# Antibody replacements against UPF0102 protein AUJ89_02515

The target is UPF0102 protein AUJ89_02515 from unclassified Candidatus Omnitrophota.

Target sequence: MAKTKEVGRWAECIAAHFLNIKGFKILSRNFNTRFGEIDIVAQGDGVIAFVEVRFRGKGSYLLPEETITYKKQQRIKTAASIYMNSFDLTDANVRFDVICVSKDKWFMLPNVRHIVDAF

Starting Fv, heavy (HC) and light (LC) chains each numbered sequentially: VH: DVQLVESGGGLVQPGGSRKLSCAASGFTYRRDKQHWVRQAPEMGLEWVAYISGSRNKIYYGDTVKGRFTISRDNPKNTLFLQMTSLRSEDTAMYYCARTVVDPEDLDKQEYYWGQGTSVTVSS VL: NIMLTQSPSSLAVSAGERVTMSCKSTQSLSWLGKNAAFLAWYQQKPGQSPKLLIYWASTRESGVPDRFTGSGSGTDFTLTINSVQPEDLAVYYCHQRRRQHTFGGGTKLEIK

The two are predicted to dock like this:
Amino acid sequence: MAKTKEVGRWAECIAAHFLNIKGFKILSRNFNTRFGEIDIVAQGDGVIAFVEVRFRGKGSYLLPEETITYKKQQRIKTAASIYMNSFDLTDANVRFDVICVSKDKWFMLPNVRHIVDAF
Amino acid sequence: DVQLVESGGGLVQPGGSRKLSCAASGFTYRRDKQHWVRQAPEMGLEWVAYISGSRNKIYYGDTVKGRFTISRDNPKNTLFLQMTSLRSEDTAMYYCARTVVDPEDLDKQEYYWGQGTSVTVSS
Amino acid sequence: NIMLTQSPSSLAVSAGERVTMSCKSTQSLSWLGKNAAFLAWYQQKPGQSPKLLIYWASTRESGVPDRFTGSGSGTDFTLTINSVQPEDLAVYYCHQRRRQHTFGGGTKLEIK
């Protein structure tokens, strides 16, 4: 059993739930292309948000620019272009967000940090 | 397997009207994008009209905007092009085309074309 | 709005030769990211409807021989046929779907 994959799925579920609570509609999860992947596609705040989900151990400082290289950003943006074109969303506004999920203690709720317009 | 068959072409006078049909069979996906593309004799391809699978996006080429109307009948799996105010420069072979996109694997995009139906606009 | 210019308009080569043809757009065919462009290449043999060869600038459609290679980015794109076969006699069109749909004027390939 791949525990890293299981933690990644858990973090994405937390992020999706968080976005729902904030009033976003989840359009897609784990969207894959040969050019890149997108963890969550969500609609809200007048945009289509393409969301990268990160899980960090306790005490980790999470900065989107420190964890997302230019190359990774281009892969995400290219996948987003394909998504938007494939579903005829080319006149919608887009945004690229990061959601960092962390858990300090086993008995506490996870901390969720939503970094809007991260790149 | 899969097939697109255009019909409804023929000779028509300038200023006249004509409705083209494209019957589809063998397609399994419901998110097909559909197009009309034309080719005048000894000329290149010209995109004419587009309709999305959900019918919420419709686009026309500049040369036909206001004169042509694209539509579809989902139960009959049939695409239409209603042409009005026809001109001699509308003389062409008219193809329907379909783009099939698997929503779970966007690396699998399939493109299909019909054989065409000829429209001649002449006195 | 996006226009495509193909060159040359025609060429003739012997079987086995390598050919290269160009498609240039008036605007970038990449949108949010630069790693894929919304450009396709079609082959139209005499008396036949068009057949898709390449999409996203460089991705071969299923069943297309390896001798067909698409390349380029931004506004400049190239179709290369590494060893032309007699059955490659056709007109080749580029097509963009970044903003609506347009075709280039075509490049006619003849085999001597």

All structures and outcomes here are computed predictions, and none has been confirmed by experiment.

1. What follows from LC W31F + K34P + A36V in CDR-L1, where Trp31 rests on target Ser81, Met84 and Thr90, the Lys34 backbone hydrogen-bonds to target Gln74, and Ala36 meets target Phe35? Predicted affinity rises, and this becomes the running best. LC Phe31 keeps the same partners, LC Pro34 only grazes Gln74, and LC Val36 reaches Thr78 and Ile82 on the target's helix. Fuller nonpolar packing there may help, though no replacement is tested alone.

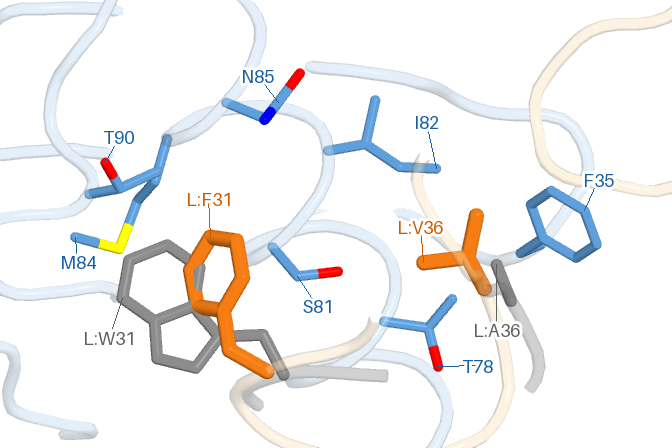
LC W31F + A36V near target Thr78, Ser81, Ile82, Met84 and Thr90, with old side chains gray, new ones orange and target residues blue. These views use one predicted model apiece and draw its polar contacts as dashes; a bond that most other predictions lack is treated as absent in the text.

2. HC Pro103 touches target Phe87, LC Phe31 covers target Ser81, Met84 and Thr90, and LC Leu32 meets target Ala80 and Ser81. How does HC P103F + LC F31N + L32W compare? It scores below the running best and is dropped. HC Phe103 keeps Phe87 and LC Trp32 spreads as far as target Val94 and Phe96, but LC Asn31 holds only Ser81. Uncovering the patch at Met84 and Thr90 may cost more than the larger rings return.

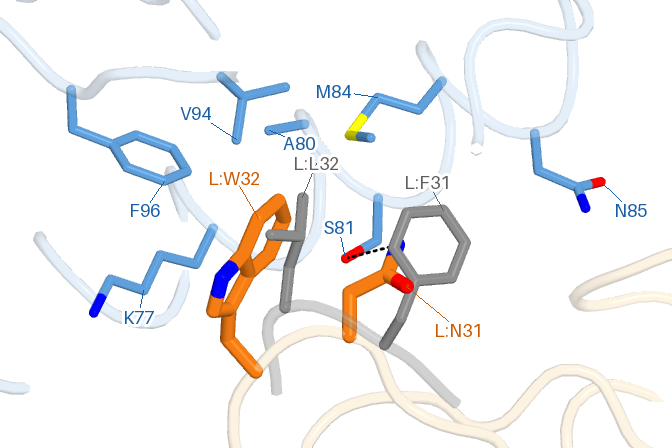
LC F31N + L32W beside target Ala80, Ser81, Met84, Val94 and Phe96.

3. What does HC L106D + LC F38G do, given that Leu106 in CDR-H3 lies among target Phe31, Ile82, Tyr83, Ser86 and Phe87, and Phe38 against target Ser81, Ile82 and Asn85? Computed binding goes down sharply, so both are discarded. No reliable pose emerges. Losing the ring probably leaves a gap against the helix, and a carboxylate may also be unwelcome among nonpolar neighbours.

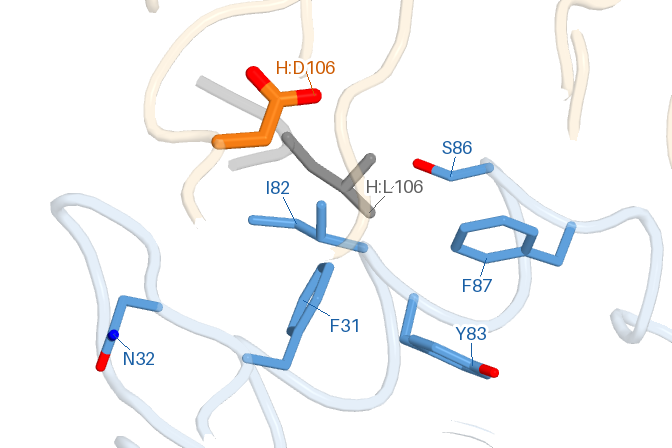
HC L106D with target Phe31, Ile82, Tyr83, Ser86 and Phe87.

4. Does HC T99E + LC R98Y matter, when Thr99 has no lasting target contact and Arg98 only brushes target Asn85 and Thr90? Predicted affinity is essentially unchanged, and the running best stays. The new residues are just as peripheral, which likely explains the tolerance.

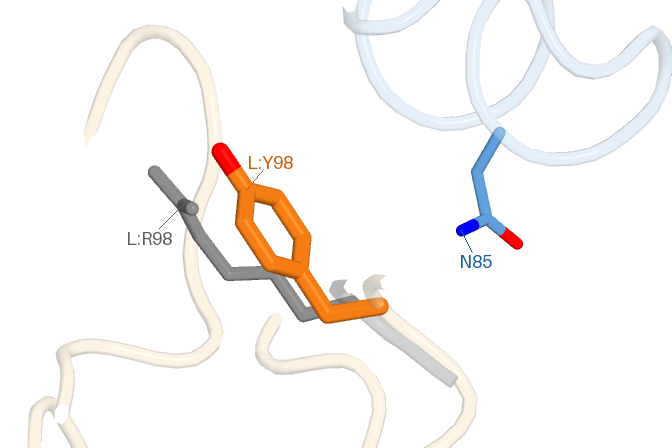
LC R98Y near target Asn85.

5. LC Phe31 sits on target Ser81, Met84 and Thr90, while LC Gly33 has no steady partner. What comes of LC F31I + G33T? The variant is a better predicted binder and takes over as the running best. LC Ile31 contacts Met84, Asn85 and Thr90, and LC Thr33 hydrogen-bonds to target Gln74 while leaning on Lys77 and Thr78. LC Leu32 also gains target Met84, Phe96 and a backbone hydrogen bond to Ser81. Together, the branched side chains seem to seat the loop more closely along the helix.

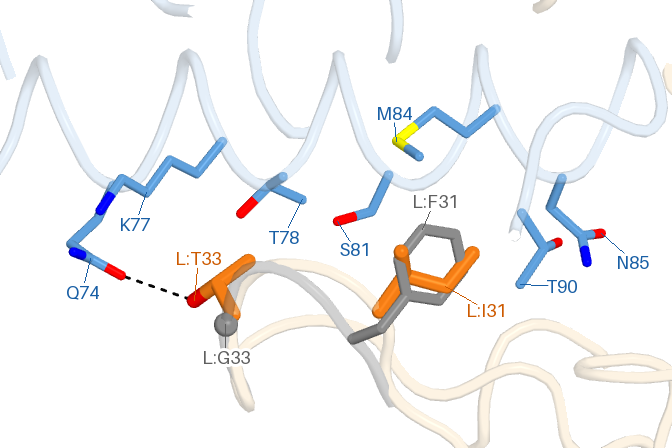
LC F31I + G33T along target Gln74, Lys77, Thr78, Met84, Asn85 and Thr90.

6. How does HC K33S + LC F38T + R99E fare, where Lys33 in CDR-H1 bonds to the backbone of target Asn85 and Ser86, Phe38 lies against the helix, and Arg99 in CDR-L3 forms a salt bridge with target Asp91? It scores far below the running best and is set aside. HC Ser33 merely skims target Asp88, LC Thr38 retains only Asn85, and LC Glu99 loses contact. Lysine suits the exposed carbonyls at a helix end, so its loss plausibly compounds that of the ring and the salt bridge.

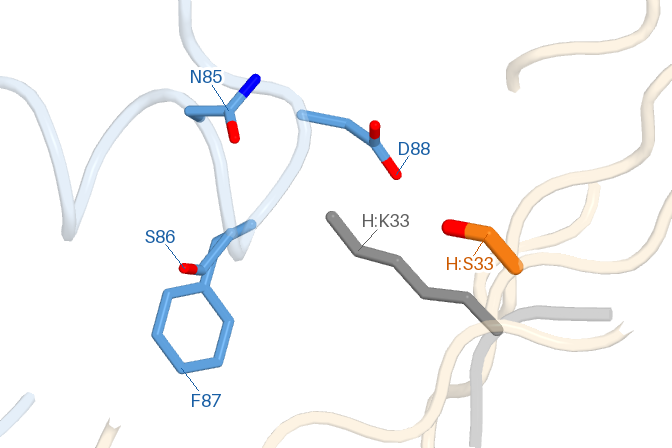
HC K33S near target Asn85, Ser86, Phe87 and Asp88.

7. In CDR-H2, HC Tyr50 hydrogen-bonds to target Asp88 and HC Lys57 to its backbone, while LC Phe38 meets target Ser81, Ile82 and Asn85. What is the effect of HC Y50F + K57E + LC F38Y? The design is expected to be a weaker binder and is not kept. HC Phe50 touches Asp88 without a hydrogen bond, and HC Glu57 hardly reaches it. LC Tyr38 adds hydrogen bonds to Ser81 and the Ile82 backbone, but these apparently do not offset the looser hold on Asp88.

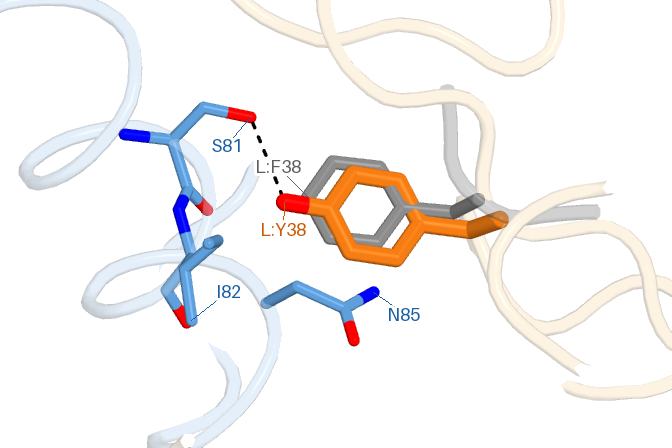
LC F38Y against target Ser81, Ile82 and Asn85.

8. What about HC S52K + K57D, with Ser52 at the fringe of target Asp88 and Lys57 bonded to that residue's backbone? Computed binding holds about level, so the running best stands. HC Asp57 loses contact and HC Lys33 lets go of the helix end, but HC Lys52 forms a salt bridge with Asp88. One lysine may be standing in for the other.

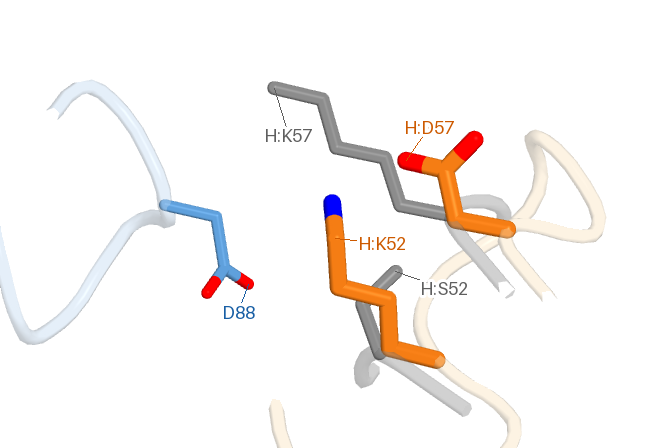
HC S52K + K57D around target Asp88.

9. HC Leu106 touches target Phe31, and LC Asn35 grazes target Gln74 and Thr78. Where does HC L106F + LC N35H land? It scores about even with the running best and is not adopted. HC Phe106 contacts Phe31 and target Phe87, and LC His35 rests on Gln74. HC Pro103 loses Phe87, however, so the packing may simply be redistributed.

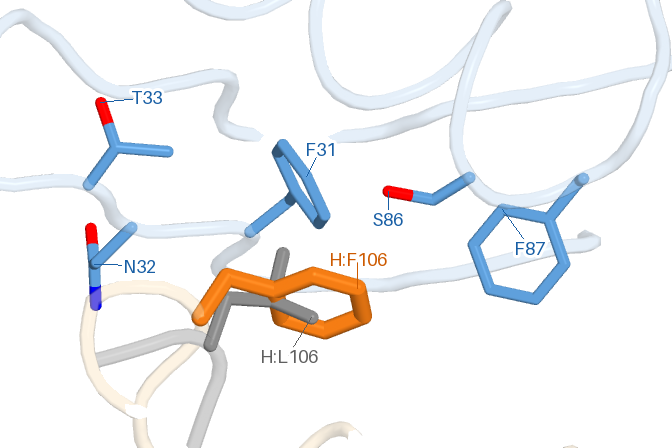
HC L106F near target Phe31, Ser86 and Phe87.

10. What happens with HC R55G + LC I31F, when Arg55 lightly brushes target Phe87 and Leu89, and Ile31 contacts target Met84, Asn85 and Thr90? Predicted affinity falls, and neither carries forward. HC Gly55 has no steady partner. LC Phe31 bonds to target Ser81 through its backbone, while LC Leu32 loses its own Ser81 bond along with target Met84 and Phe96. This mirrors step 5 and suggests that isoleucine positions its neighbour better, although the glycine could contribute.

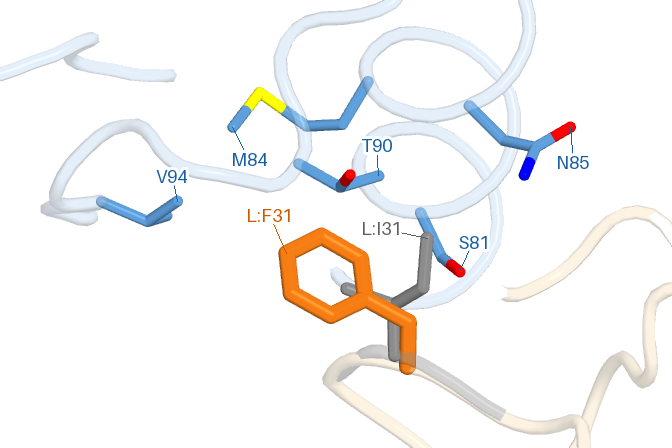
LC I31F beside target Ser81, Met84, Asn85 and Thr90.

11. LC Thr33 hydrogen-bonds to target Gln74, and LC Arg99 pairs with target Asp91. How does LC T33S + R99S turn out? Predicted affinity hardly moves, leaving the running best in place. LC Ser33 still meets target Lys77 and Thr78, and now bonds to Thr78 and Ser81, while LC Ser99 loses contact. Either small hydroxyl residue seems to serve at LC 33, and the salt bridge looks dispensable.

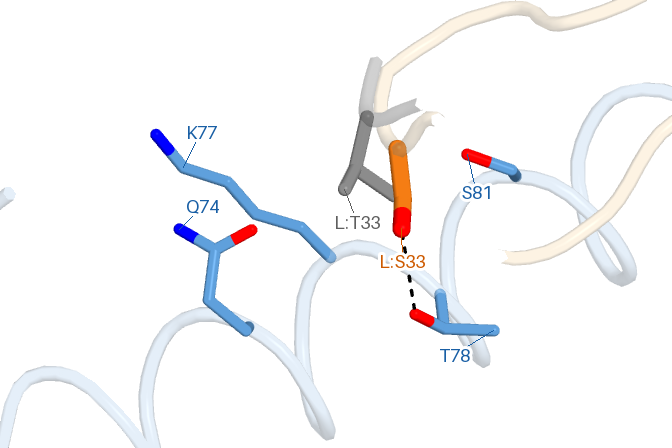
LC T33S with target Gln74, Lys77, Thr78 and Ser81.

12. What results from HC L106T + LC I31L + L32I, where Leu106 meets target Phe31, Ile31 meets target Met84, Asn85 and Thr90, and Leu32 meets target Ala80, Ser81, Met84 and Phe96? This is a poorer predicted binder and is left behind. HC Thr106 keeps Phe31, LC Leu31 trades Met84 for Ser81, and LC Ile32 adds target Lys77. Such similar contacts explain little, though the exact branching of these side chains may matter.

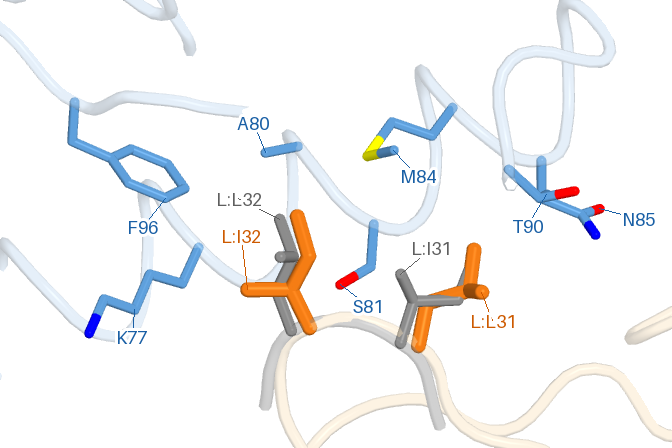
LC I31L + L32I against target Ala80, Ser81, Met84, Thr90 and Phe96.

13. HC Val101 skims target Ser86, HC Leu106 touches target Phe31, and LC Phe38 lies on target Ser81, Ile82 and Asn85. What does HC V101Y + L106W + LC F38K bring? Computed binding goes down steeply, and the running best is retained. The complex has no dependable pose to inspect. Two bulkier rings might crowd CDR-H3, and lysine probably substitutes poorly for a flat nonpolar face against Ile82.

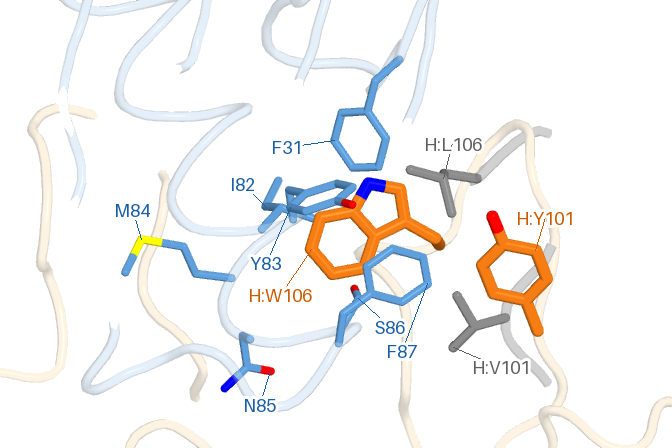
HC V101Y + L106W laid onto the earlier design's pose, near target Phe31, Tyr83, Ser86 and Phe87.

14. How does HC L106R + LC R97G compare, given Leu106 on target Phe31 and Arg97 bonding to target Asn85 through both backbone and side chain? The two designs score about alike, so the running best continues. HC Arg106 only brushes target Asn32, and LC Gly97 preserves the backbone bond. Neither original side chain appears essential, which points toward LC Phe38 as the larger loss in steps 3 and 13.

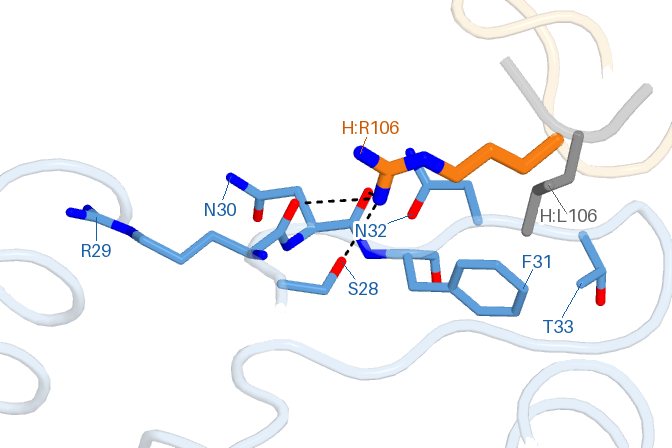
HC L106R near target Phe31, Asn32 and Thr33.

15. HC Arg55 grazes target Phe87 and Leu89, HC Asp107 target Thr33 and Arg34, and LC Asn35 target Gln74 and Thr78. What follows from HC R55L + D107N + LC N35S? Computed binding stays roughly the same, and the variant is not taken up. HC Leu55 rests on Leu89, HC Asn107 bonds to the Arg34 backbone, and LC Ser35 bonds to Thr78. These contacts may be too exposed to add much.

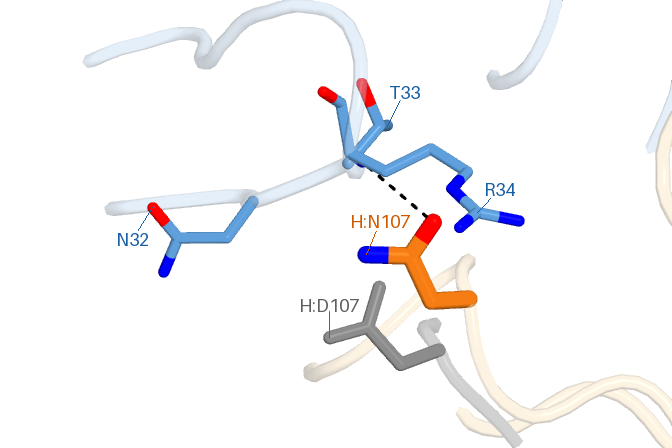
HC D107N beside target Asn32, Thr33 and Arg34.

The overall best comes from step 5 and carries LC W31I + G33T + K34P + A36V. It is expected to be a much stronger binder than the start, with a moderately confident modelled interface.

Final sequence: VH: DVQLVESGGGLVQPGGSRKLSCAASGFTYRRDKQHWVRQAPEMGLEWVAYISGSRNKIYYGDTVKGRFTISRDNPKNTLFLQMTSLRSEDTAMYYCARTVVDPEDLDKQEYYWGQGTSVTVSS VL: NIMLTQSPSSLAVSAGERVTMSCKSTQSLSILTPNVAFLAWYQQKPGQSPKLLIYWASTRESGVPDRFTGSGSGTDFTLTINSVQPEDLAVYYCHQRRRQHTFGGGTKLEIK

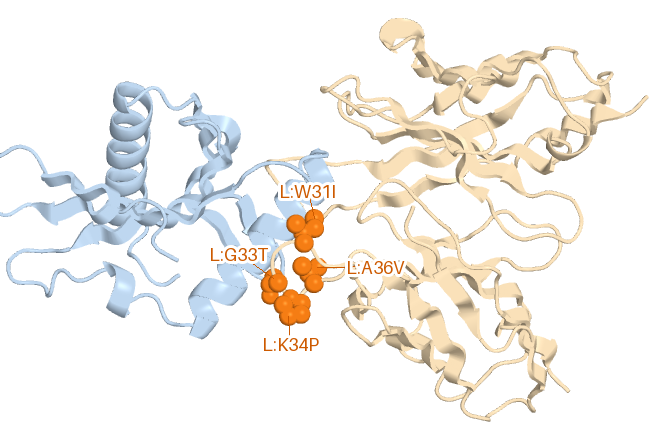
The final complex, with the target pale blue, the binder pale orange and side chains that differ from the start as orange spheres.

The predictions favor close packing of CDR-L1 along the target's helix from Gln74 to Asn85. That means isoleucine at LC 31 over Met84, leucine at LC 32 reaching Phe96, threonine or serine at LC 33, and valine at LC 36 against Thr78 and Ile82, alongside LC Pro34. They also favor keeping LC Phe38, since every variant replacing it scores lower, though always with other replacements present.

At the helix end and the following loop, the predictions favor hydrogen-bond donors and positive charge: HC Lys33 for the Asn85 and Ser86 backbone, with HC Tyr50 and a lysine at HC 57 or 52 for Asp88. They disfavor combinations that shrink or charge LC 38, put asparagine at LC 31, or strip donors from around Asp88 without compensation. Extra contacts at the rim, such as those from HC 55, HC 107 and LC 35, bring no clear predicted gain.